Designing a minibinder against FlgN

A tyrosine, with its broad ring and polar tip, stood out among the leucines lining the helical binding site of our target, the flagellar protein FlgN from Planctomycetota.

The target sequence was: MRLITFEIEEKVRLLISILDSDIQNILNNLSRLNELRGFVIKKDEASLQMLLGTIQMESSSYKENEFARHQVRQELAQIWGCTFEEMTLTKLESELSGEIRNEVVQKKWQLKTLTSKFKLEYANTLKLLTNCARFNKMLLKSILAIGNKNTVTYGPTGRTELADSTFMNAQF

The starting binder, 64 residues long, was: LEEELEELIKAMEEEVEEFLEEGGEGGPEDPEKKVKKLERRNSMIIIILDFFEKQIEKIDDWID

Predicted starting complex, target first:
């Protein structure tokens, strides 16, 4: 356990603010994940396009937060003389004391809970939408194959088949 | 999950029925146009999901 200096406390306070941003981002993206499922089921392409556009517009903000997170982790690793990979929230918890430790512990458990929930919802959403894409692809191949098979052909036996375009024209 | 999958299957069955039922009066939508439309939709879905997965991976690396 290292003596808590003003510099260490200042960096950990910055970390806590970054973790709060991460928590809010996960909550927002959980909501968006639920919306995505609805947009696909209802075939709401306009909302899908808007969601994609919104995510793309927010890309620089996500990258800035990621950079800030990486920088504070690197600085803390240097203070404790450990590798970047070794400086986890669990290690930081074990090195801190007092109120600042309690805040880190609280944020760590909030993140752990939210990331687990998000991974579950993501996996369920991925299964649903992958099946949707697979079924749509199979359906359209079947429709296109039916169109091709209805072309009249002259085989070795002299038999003919009705064209799908003939069937479609008769239905106009 | 199972309820959502059933709802999705129903929506797809309705789409097939629309193609077959409406083939008489104006004809169905051009199959090639329909295929391109579905491919765009699938592409947007994949991009959005990839974004979500990447965001959570970056946070998860730090917790442990």
């Amino acid at each position: 356990m290292r003596l808590i200096t003003f510099e260490i406390e200042e960096k950990v306070r910055l970390l806590i603010s970054i973790l709060d941003s991460d928590i809010q981002n996960i909550l927002n993206n959980l909501s968006r994940l639920n919306e995505l499922r609805g947009f696909v089921i209802k075939k709401d392409e306009a909302s899908l396009q808007m969601l994609l556009g919104t995510i793309q517009m927010e890309s620089s903000s996500y990258k800035e937060n990621e950079f800030a997170r990486h920088q504070v982790r690197q600085e803390l690793a240097q203070i404790w003389g450990c590798t970047f990979e070794e400086m986890t929230l669990t290690k930081l918890e074990s090195e801190l004391s007092g109120e600042i430790r309690n805040e880190v512990v609280q944020k760590k458990w909030q993140l752990k809970t939210l990331t687990s929930k998000f991974k579950l919802e993501y996996a369920n959403t991925l299964k649903l939408l992958t099946n949707c894409a697979r079924f749509n692809k199979m359906l359209l191949k079947s429709i296109l194959a039916i169109g091709n098979k209805n072309t009249v052909t002259y085989g070795p036996t002299g038999r003919t088949e009705l064209a799908d375009s003939t069937f479609m024209n008769a239905q106009f | 999950l199972e309820e959502e999958l059933e709802e999705l299957i129903k929506a797809m069955e309705e789409e097939v029925e629309e193609f077959l039922e409406e083939g008489g009066e104006g004809g169905p939508e051009d199959p090639e146009k329909k295929v391109k439309k579905l491919e765009r939709r699938n592409s947007m879905i994949i991009i959005i999901l990839d974004f979500f997965e990447k965001q959570i991976e970056k946070i998860d690396d730090w917790i442990d």

The binder had two helices. The second lay along the site, passing that tyrosine, the target's Tyr122, and ending near the target's Leu89 and Thr90, while the first rested against the target's Ile41, Leu128 and Cys132. Nothing here was measured; every structure and every effect was predicted. A script chose the substitutions and applied each set to the best design so far, which we will call the reference.

1. The first design changed isoleucine 59 to alanine and tryptophan 62 to glutamate. The isoleucine had touched the target's Asp22 and Ile26; the tryptophan had nestled among its Leu15, Arg69, Arg73, Thr88 and Leu89. Predicted binding strength was lower than for the starting binder, which remained the reference. The alanine met the target's Thr115 instead, and the glutamate paired with its Arg69 but lost a backbone hydrogen bond to Leu89. A salt bridge was probably poor compensation for so much nonpolar surface.

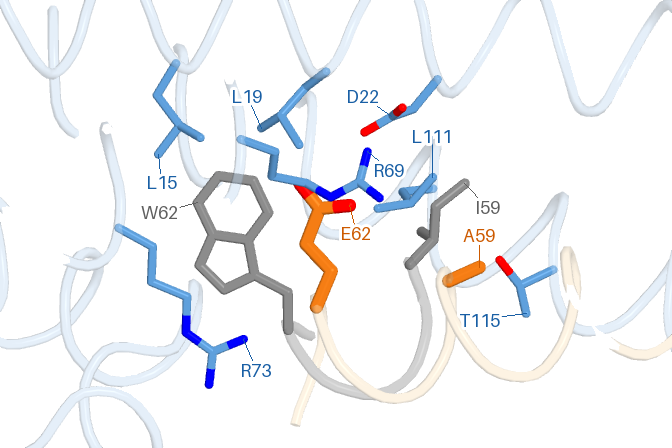
Tryptophan 62 to glutamate and isoleucine 59 to alanine near the target's Asp22, Arg69 and Thr115, with old side chains gray, new ones orange and target residues blue. Dashes in these pictures mark polar contacts in a single prediction; a bond that most other predictions lack is treated as absent in the text.

2. Next came proline 28 to threonine, lysine 58 to glutamate and tryptophan 62 to leucine. The proline, in a loop, had no lasting partner; the lysine had paired with the target's Glu66, near the tryptophan's pocket. Computed binding stayed put, and so did the reference. The glutamate found the target's Arg69 and His70, while the leucine kept its Arg69, Arg73 and Leu89, backbone bond included. A smaller hydrophobic residue apparently could serve in this pocket.

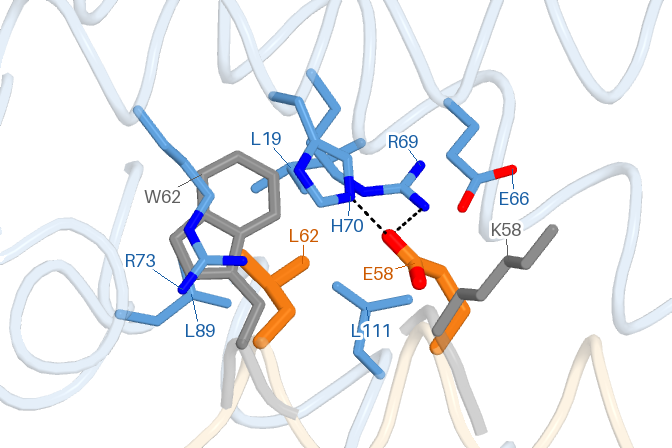
Tryptophan 62 to leucine and lysine 58 to glutamate beside the target's Glu66, Arg69, His70 and Leu89.

3. On the first helix, we had leucine 5 to glutamine and leucine 8 to tyrosine. Both leucines had leaned on the target's Leu128, the latter also on Ile41 and Cys132. In the model, this variant engaged the target about as strongly as the reference did, and it was not kept. The glutamine still reached the target's Leu128, and the tyrosine its Ile41 and Cys132, which may be why little changed.

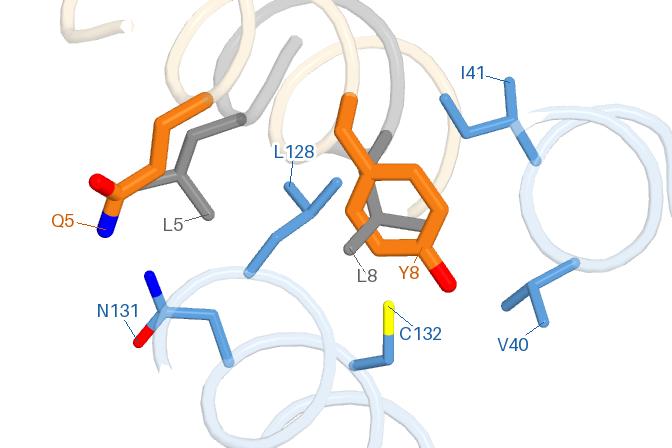
Leucine 8 to tyrosine and leucine 5 to glutamine with the target's Ile41, Leu128 and Cys132.

4. This design changed glutamate 18 to methionine and glutamate 53 to glycine. The former had made no regular contact; the latter had rested against the target's Tyr122. Following these substitutions, the binder was predicted to bind more strongly, and it became the reference. The methionine settled against the target's Lys137, Leu140 and Lys141, while the glycine only grazed its Tyr122. The binder also moved, bringing its N-terminal end onto the target's Tyr122, Ala123 and Leu126. New hydrophobic packing, removal of a charge beside the tyrosine, or both could have been responsible.

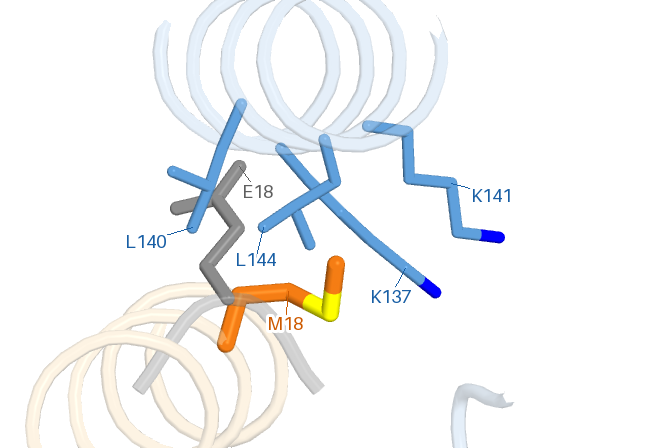
Glutamate 18 to methionine near the target's Lys137, Leu140 and Lys141, with the old binder laid onto the new pose.

5. Then came glutamate 14 to aspartate, isoleucine 48 to aspartate and leucine 49 to lysine. On the target, the glutamate had paired with Lys137, the isoleucine had touched Leu36, Leu51, Leu52 and Ile55, and the leucine Leu36, Tyr122 and Leu126. Modelled binding strength was far lower than for the reference, which stood. The salt bridge vanished, the binder shifted, and its Asp48 retained only the target's Leu52. Placing charges among nonpolar side chains, away from water, was the likely cost.

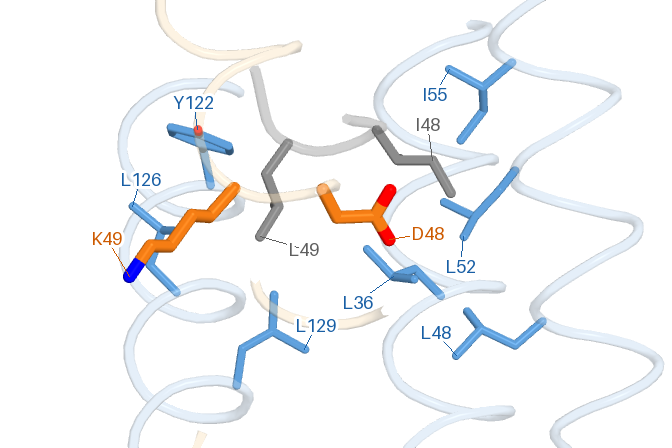
Leucine 49 to lysine and isoleucine 48 to aspartate among the target's Leu36, Leu52, Tyr122 and Leu126.

6. Here the substitutions were glutamate 21 to arginine, isoleucine 45 to valine and isoleucine 47 to phenylalanine. The glutamate had been clear of the target, whose Val40 and Leu48 met the first isoleucine and whose Leu52 met the second. Predicted binding went down, and the design was dropped. The arginine found no partner, the phenylalanine added the target's Gln56, and the valine no longer reached its Val40. Shortening that side chain may have loosened the packing, though the bulky ring could share the blame.

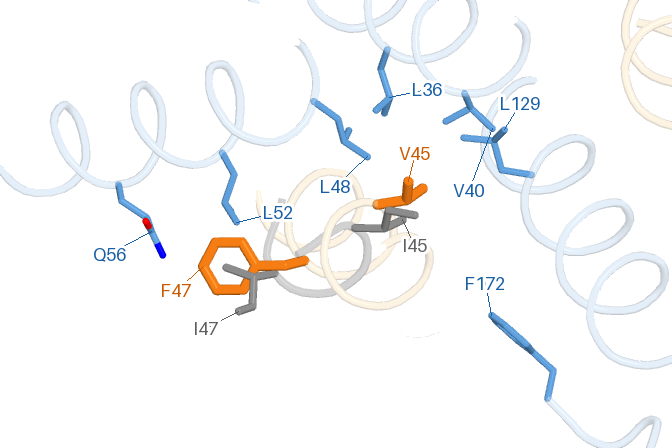
Isoleucine 45 to valine and isoleucine 47 to phenylalanine with the target's Val40, Leu48, Leu52 and Gln56.

7. Glutamate 14 to isoleucine was combined with isoleucine 48 to histidine, replacing the partners of the target's Lys137 and of its leucine cluster. This variant was predicted to engage the target less strongly than the reference did, and was set aside. The salt bridge disappeared, the binder moved, and the histidine lost the target's Leu36 and Leu51 while gaining Gln56. Like aspartate, a polar ring seemed ill suited to that greasy patch, although both designs had also lost the same salt bridge.

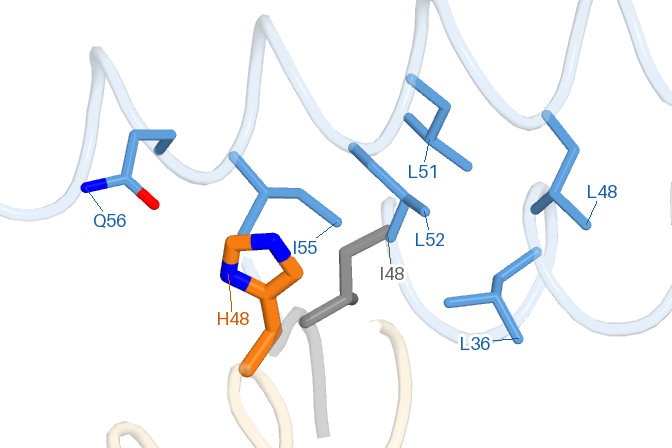
Isoleucine 48 to histidine beside the target's Leu36, Leu51, Leu52, Ile55 and Gln56.

8. The next design changed leucine 8 to threonine, isoleucine 59 to tryptophan and isoleucine 63 to asparagine. In order, these had touched the target's Leu129 and Thr130, its Ile26 and Leu111, and its Thr90, Leu111 and Lys112. Afterwards the binder was expected to bind far more weakly, so the reference held. In a shifted pose, the threonine met the target's Leu128 and Cys132, and the tryptophan its Ile26, Asn29, Thr115 and Phe118. The asparagine let go entirely, backbone hydrogen bonds included. Both ends of the binder had plausibly lost their footing.

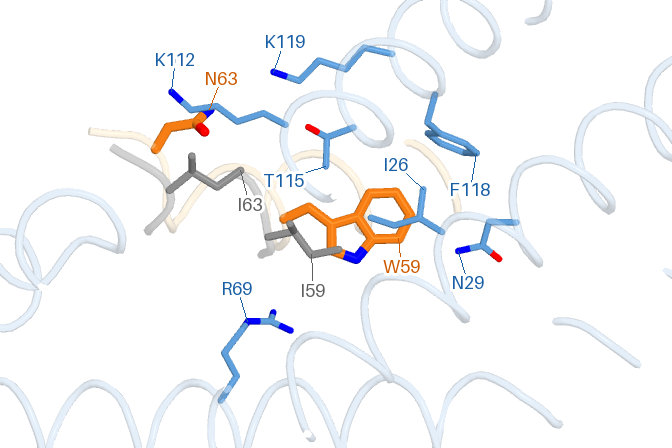
Isoleucine 59 to tryptophan and isoleucine 63 to asparagine with the target's Ile26, Lys112, Thr115 and Phe118.

9. We then had glutamate 14 to arginine, phenylalanine 19 to valine and lysine 37 to arginine. The glutamate had paired with the target's Lys137, the phenylalanine had brushed its Leu140, and the lysine had been free. Computed binding strength seemed level with the reference, which was retained. The binder's Arg14 faced like charges in the target's Arg134 and Lys137, and the valine made no lasting contact, but the binder's Arg37 paired with the target's Glu45. One salt bridge may have made up for the other.

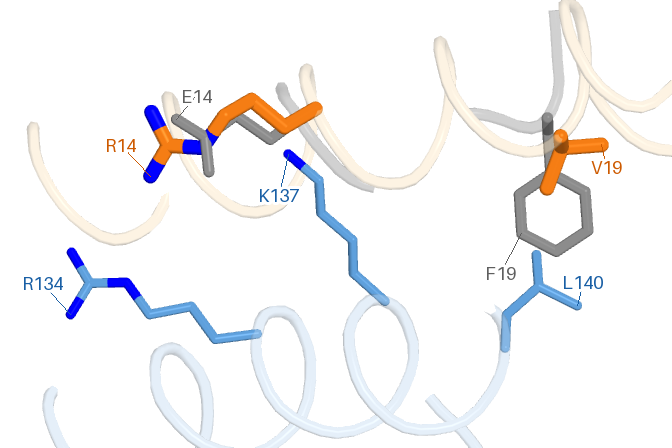
Glutamate 14 to arginine and phenylalanine 19 to valine near the target's Arg134, Lys137 and Leu140.

10. Leucine 5 to tyrosine came with valine 16 to alanine. The leucine had rested on the target's Leu126, and the valine had stayed out of the interface. Binding went down in the prediction, leaving the reference in place. The alanine skimmed the target's Asn136, and the tyrosine lay against its Arg37, Asn124 and Leu128 as the binder shifted. The larger ring may have displaced the first helix, or the valine may have supported the binder's own fold.

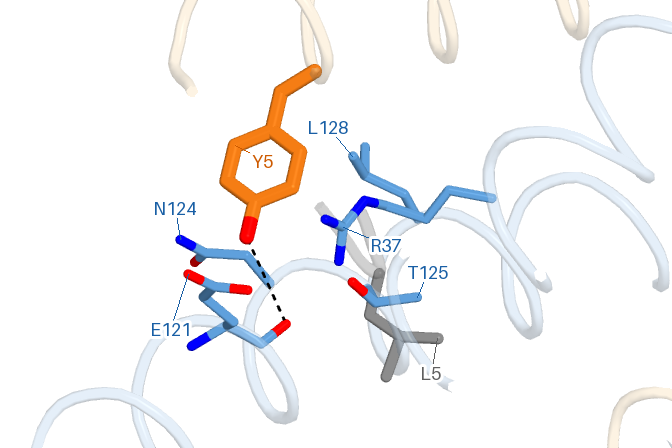
Leucine 5 to tyrosine near the target's Arg37, Asn124 and Leu128, with the old binder superimposed on the new pose.

11. Leucine 5 to tyrosine returned, now with methionine 44 to lysine. The methionine had lain across the target's Leu48, Gln49 and Leu52. As modelled, this variant engaged the target about as strongly as the reference did, without replacing it. The tyrosine found the same partners after a similar shift, and the lysine formed a salt bridge with the target's Glu45 and a hydrogen bond with its Gln49. Perhaps those bonds offset a cost of the tyrosine, or perhaps the alanine had caused the previous decline.

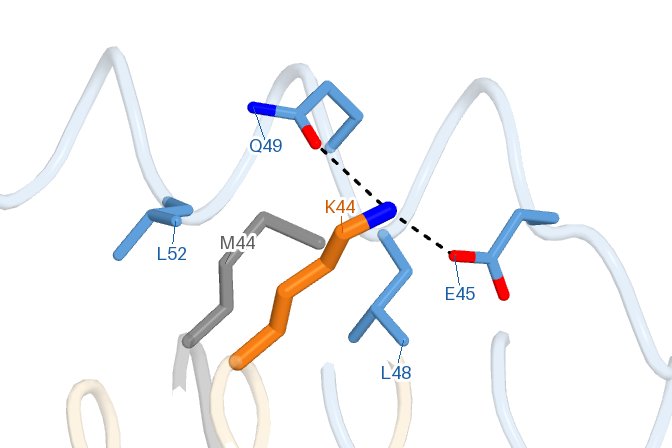
Methionine 44 to lysine with the target's Glu45, Leu48, Gln49 and Leu52.

12. This design changed glutamate 17 to arginine, arginine 40 to lysine and serine 43 to leucine. Only the binder's Arg40 had held the target, through a salt bridge to its Glu45 and a hydrogen bond to its Gln49. Following these substitutions, predicted binding was far weaker, and none was kept. The lysine scarcely reached the target's Gln49, the other two still had no firm contact, and the pose changed. Arginine's broad, branched tip may have mattered, but the contacts hardly explained so large a fall.

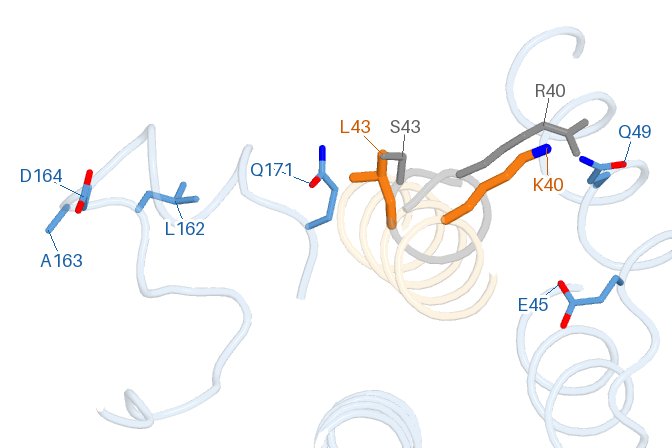
Arginine 40 to lysine and serine 43 to leucine with the target's Glu45 and Gln49.

13. Next were leucine 5 to phenylalanine and tryptophan 62 to glutamate. The leucine had touched the target's Leu126, and the tryptophan its Leu15, Leu19, Arg69, Arg73 and Leu89. Expected binding strength was lower than for the reference, which carried on. The phenylalanine moved to the target's Leu128 as the binder shifted, and the glutamate paired with both arginines but gave up packing against the leucines. Again the pocket appeared to prefer nonpolar bulk, though glutamate was never tried alone.

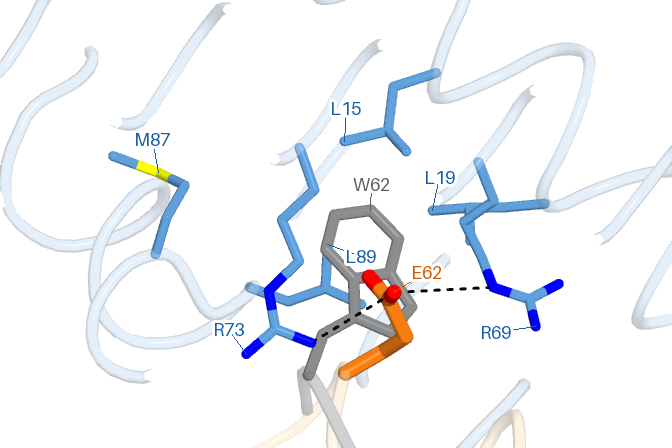
Tryptophan 62 to glutamate among the target's Leu15, Leu19, Arg69, Arg73 and Leu89.

14. Glutamate 4 to serine was paired with glutamate 25 to aspartate. The first had touched the target's Ala123 and Leu126 and bridged to its Lys127; the second had no regular partner. Modelled binding went down, and the reference was unchanged. The aspartate remained free, while the serine hydrogen-bonded to the target's Arg37 in an altered pose. Serine was probably too short to hold the first helix where it had been.

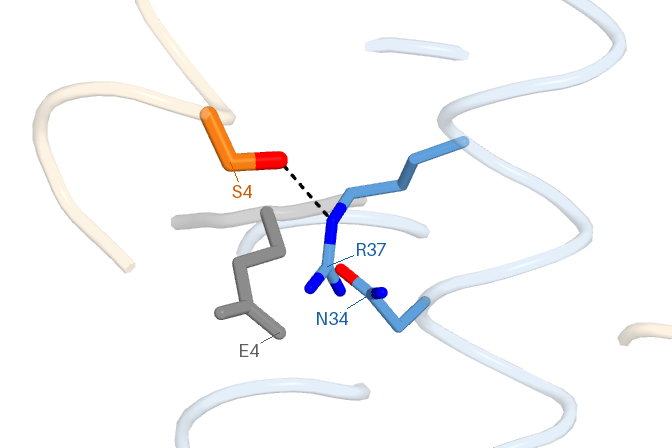
Glutamate 4 to serine near the target's Asn34 and Arg37, with the old binder overlaid on the new pose.

15. Then came glutamate 4 to methionine, phenylalanine 19 to alanine and leucine 49 to methionine. On the target, the glutamate had met Ala123, Leu126 and Lys127, the phenylalanine had grazed Leu140, and the leucine had touched Leu36, Tyr122 and Leu126. This variant was predicted to engage the target far more strongly than the reference did, and took its place. The binder's Met4 packed against the same neighbors without the salt bridge, the alanine remained marginal, and its Met49 additionally reached the target's Leu33, Thr125 and Leu129. Long, flexible nonpolar chains likely fitted this surface better, though no single substitution could claim the gain.

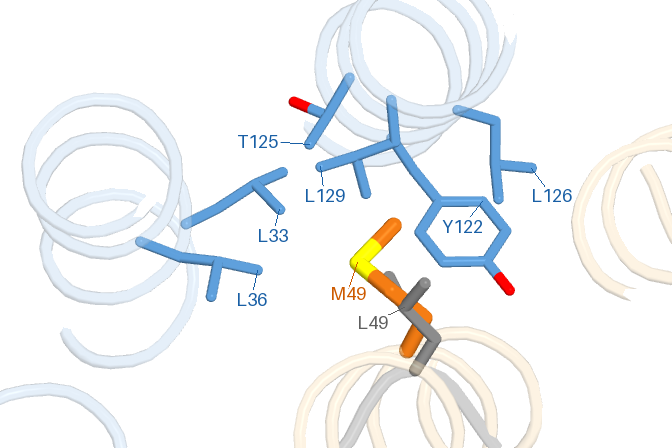
Leucine 49 to methionine among the target's Leu33, Leu36, Tyr122, Thr125, Leu126 and Leu129.

16. The next design changed leucine 8 to isoleucine and alanine 19 to glycine. The leucine had sat against the target's Leu126, Leu129 and Thr130, and the alanine just within reach of its Leu140. With these substitutions, the modelled binder bound far more weakly, and was discarded. The isoleucine kept only the target's Leu129, the glycine stayed marginal, and the binder's N-terminal end lost contacts. Branching near the backbone may have spoiled the fit, and glycine may have destabilized the helix.

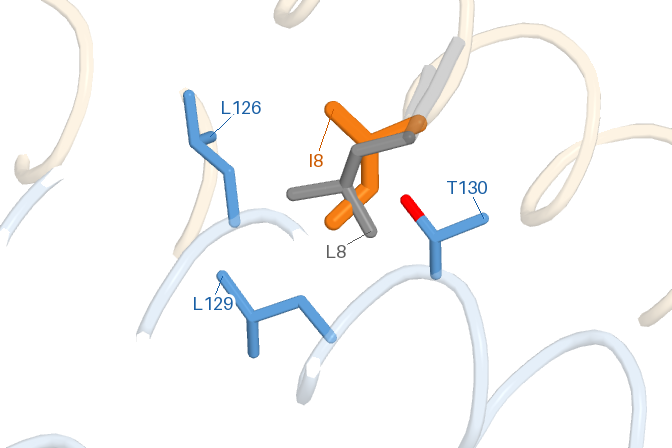
Leucine 8 to isoleucine beside the target's Leu126, Leu129 and Thr130.

17. Glycine 26 to leucine accompanied lysine 58 to glutamate and tryptophan 62 to leucine. The loop glycine had been free, the lysine paired with the target's Glu66, and the tryptophan seated in its pocket. Predicted binding strength seemed level with the reference, which stayed. The loop leucine reached the target's Ile143, the glutamate bridged to its Arg69, and the pocket leucine kept the backbone bond to its Leu89. As before, swapping charge partners while keeping the pocket residue nonpolar seemed an even trade.

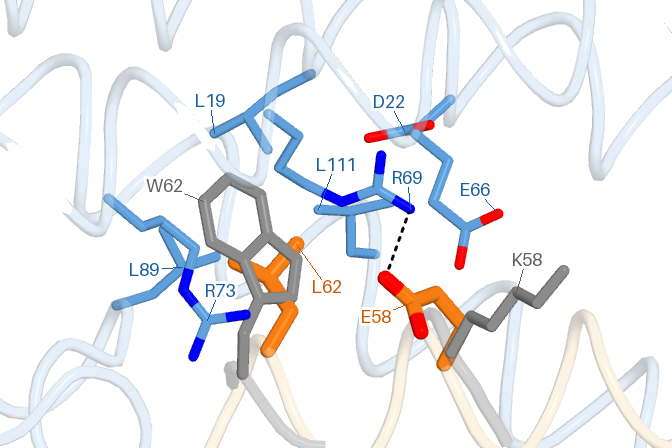
Tryptophan 62 to leucine and lysine 58 to glutamate with the target's Glu66, Arg69, Arg73 and Leu89.

18. This design changed glutamate 22 to valine and aspartate 64 to asparagine. The glutamate had touched the target's Leu140 and Ile143, and the aspartate had bonded to its Thr90 and Lys112. Computed binding stayed put, and neither substitution was adopted. The valine kept only the target's Leu140, and the binder's tail lost its bonds to the target's Thr90 and Lys112. Those bonds may have been worth little so near water, or fresh packing elsewhere may have compensated.

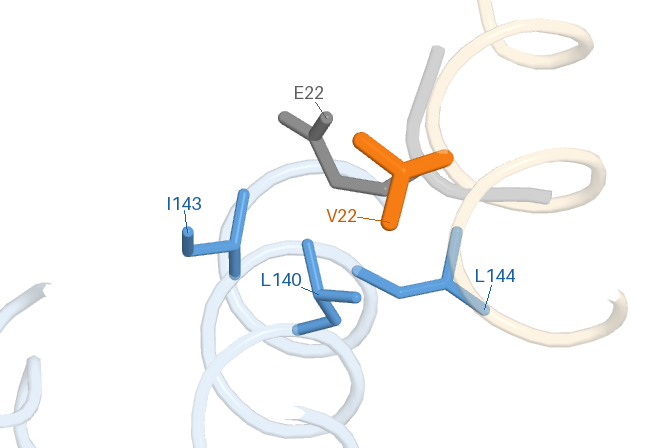
Glutamate 22 to valine near the target's Leu140, Ile143 and Leu144.

The best design overall was the fifteenth, predicted to bind far more strongly than the start, with a confidently modelled interface. It carried glutamate 4 to methionine, glutamate 18 to methionine, phenylalanine 19 to alanine, leucine 49 to methionine and glutamate 53 to glycine.

Its sequence was: LEEMLEELIKAMEEEVEMALEEGGEGGPEDPEKKVKKLERRNSMIIIIMDFFGKQIEKIDDWID

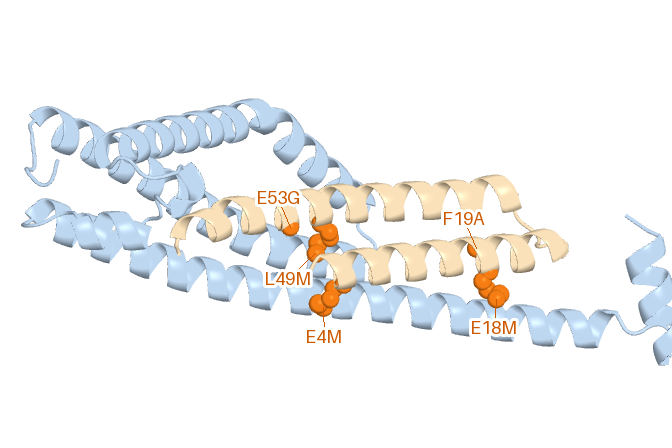
The whole final complex, with the target pale blue, the binder pale orange and the side chains that differ from the start as orange spheres.

So what did this target want? Substitutions always came in groups, so the answers remain inferences. The predictions favored a nonpolar face on the binder's second helix, with Ile45, Ile48, Met49 and the never-varied Phe52 covering the target's leucines and Tyr122. Farther along, they favored the binder's Ile59 and Ile63, with tryptophan or leucine at position 62 against the target's Leu89. On the first helix, they favored Met4 and Leu8 around the target's Leu126, and Met18 against its Leu140. Charges suited the rim, where the binder's Glu14 and Arg40 met the target's Lys137 and Glu45, and where some salt bridges could be traded.

The predictions argued against polar or charged residues at binder positions 48, 49 and 63, glutamate at 62, and much smaller or larger residues at 59. They also disfavored designs with serine at 4, threonine or isoleucine at 8, glycine at 19, lysine at 40 or valine at 45, all of which reach less far than the residues they replaced.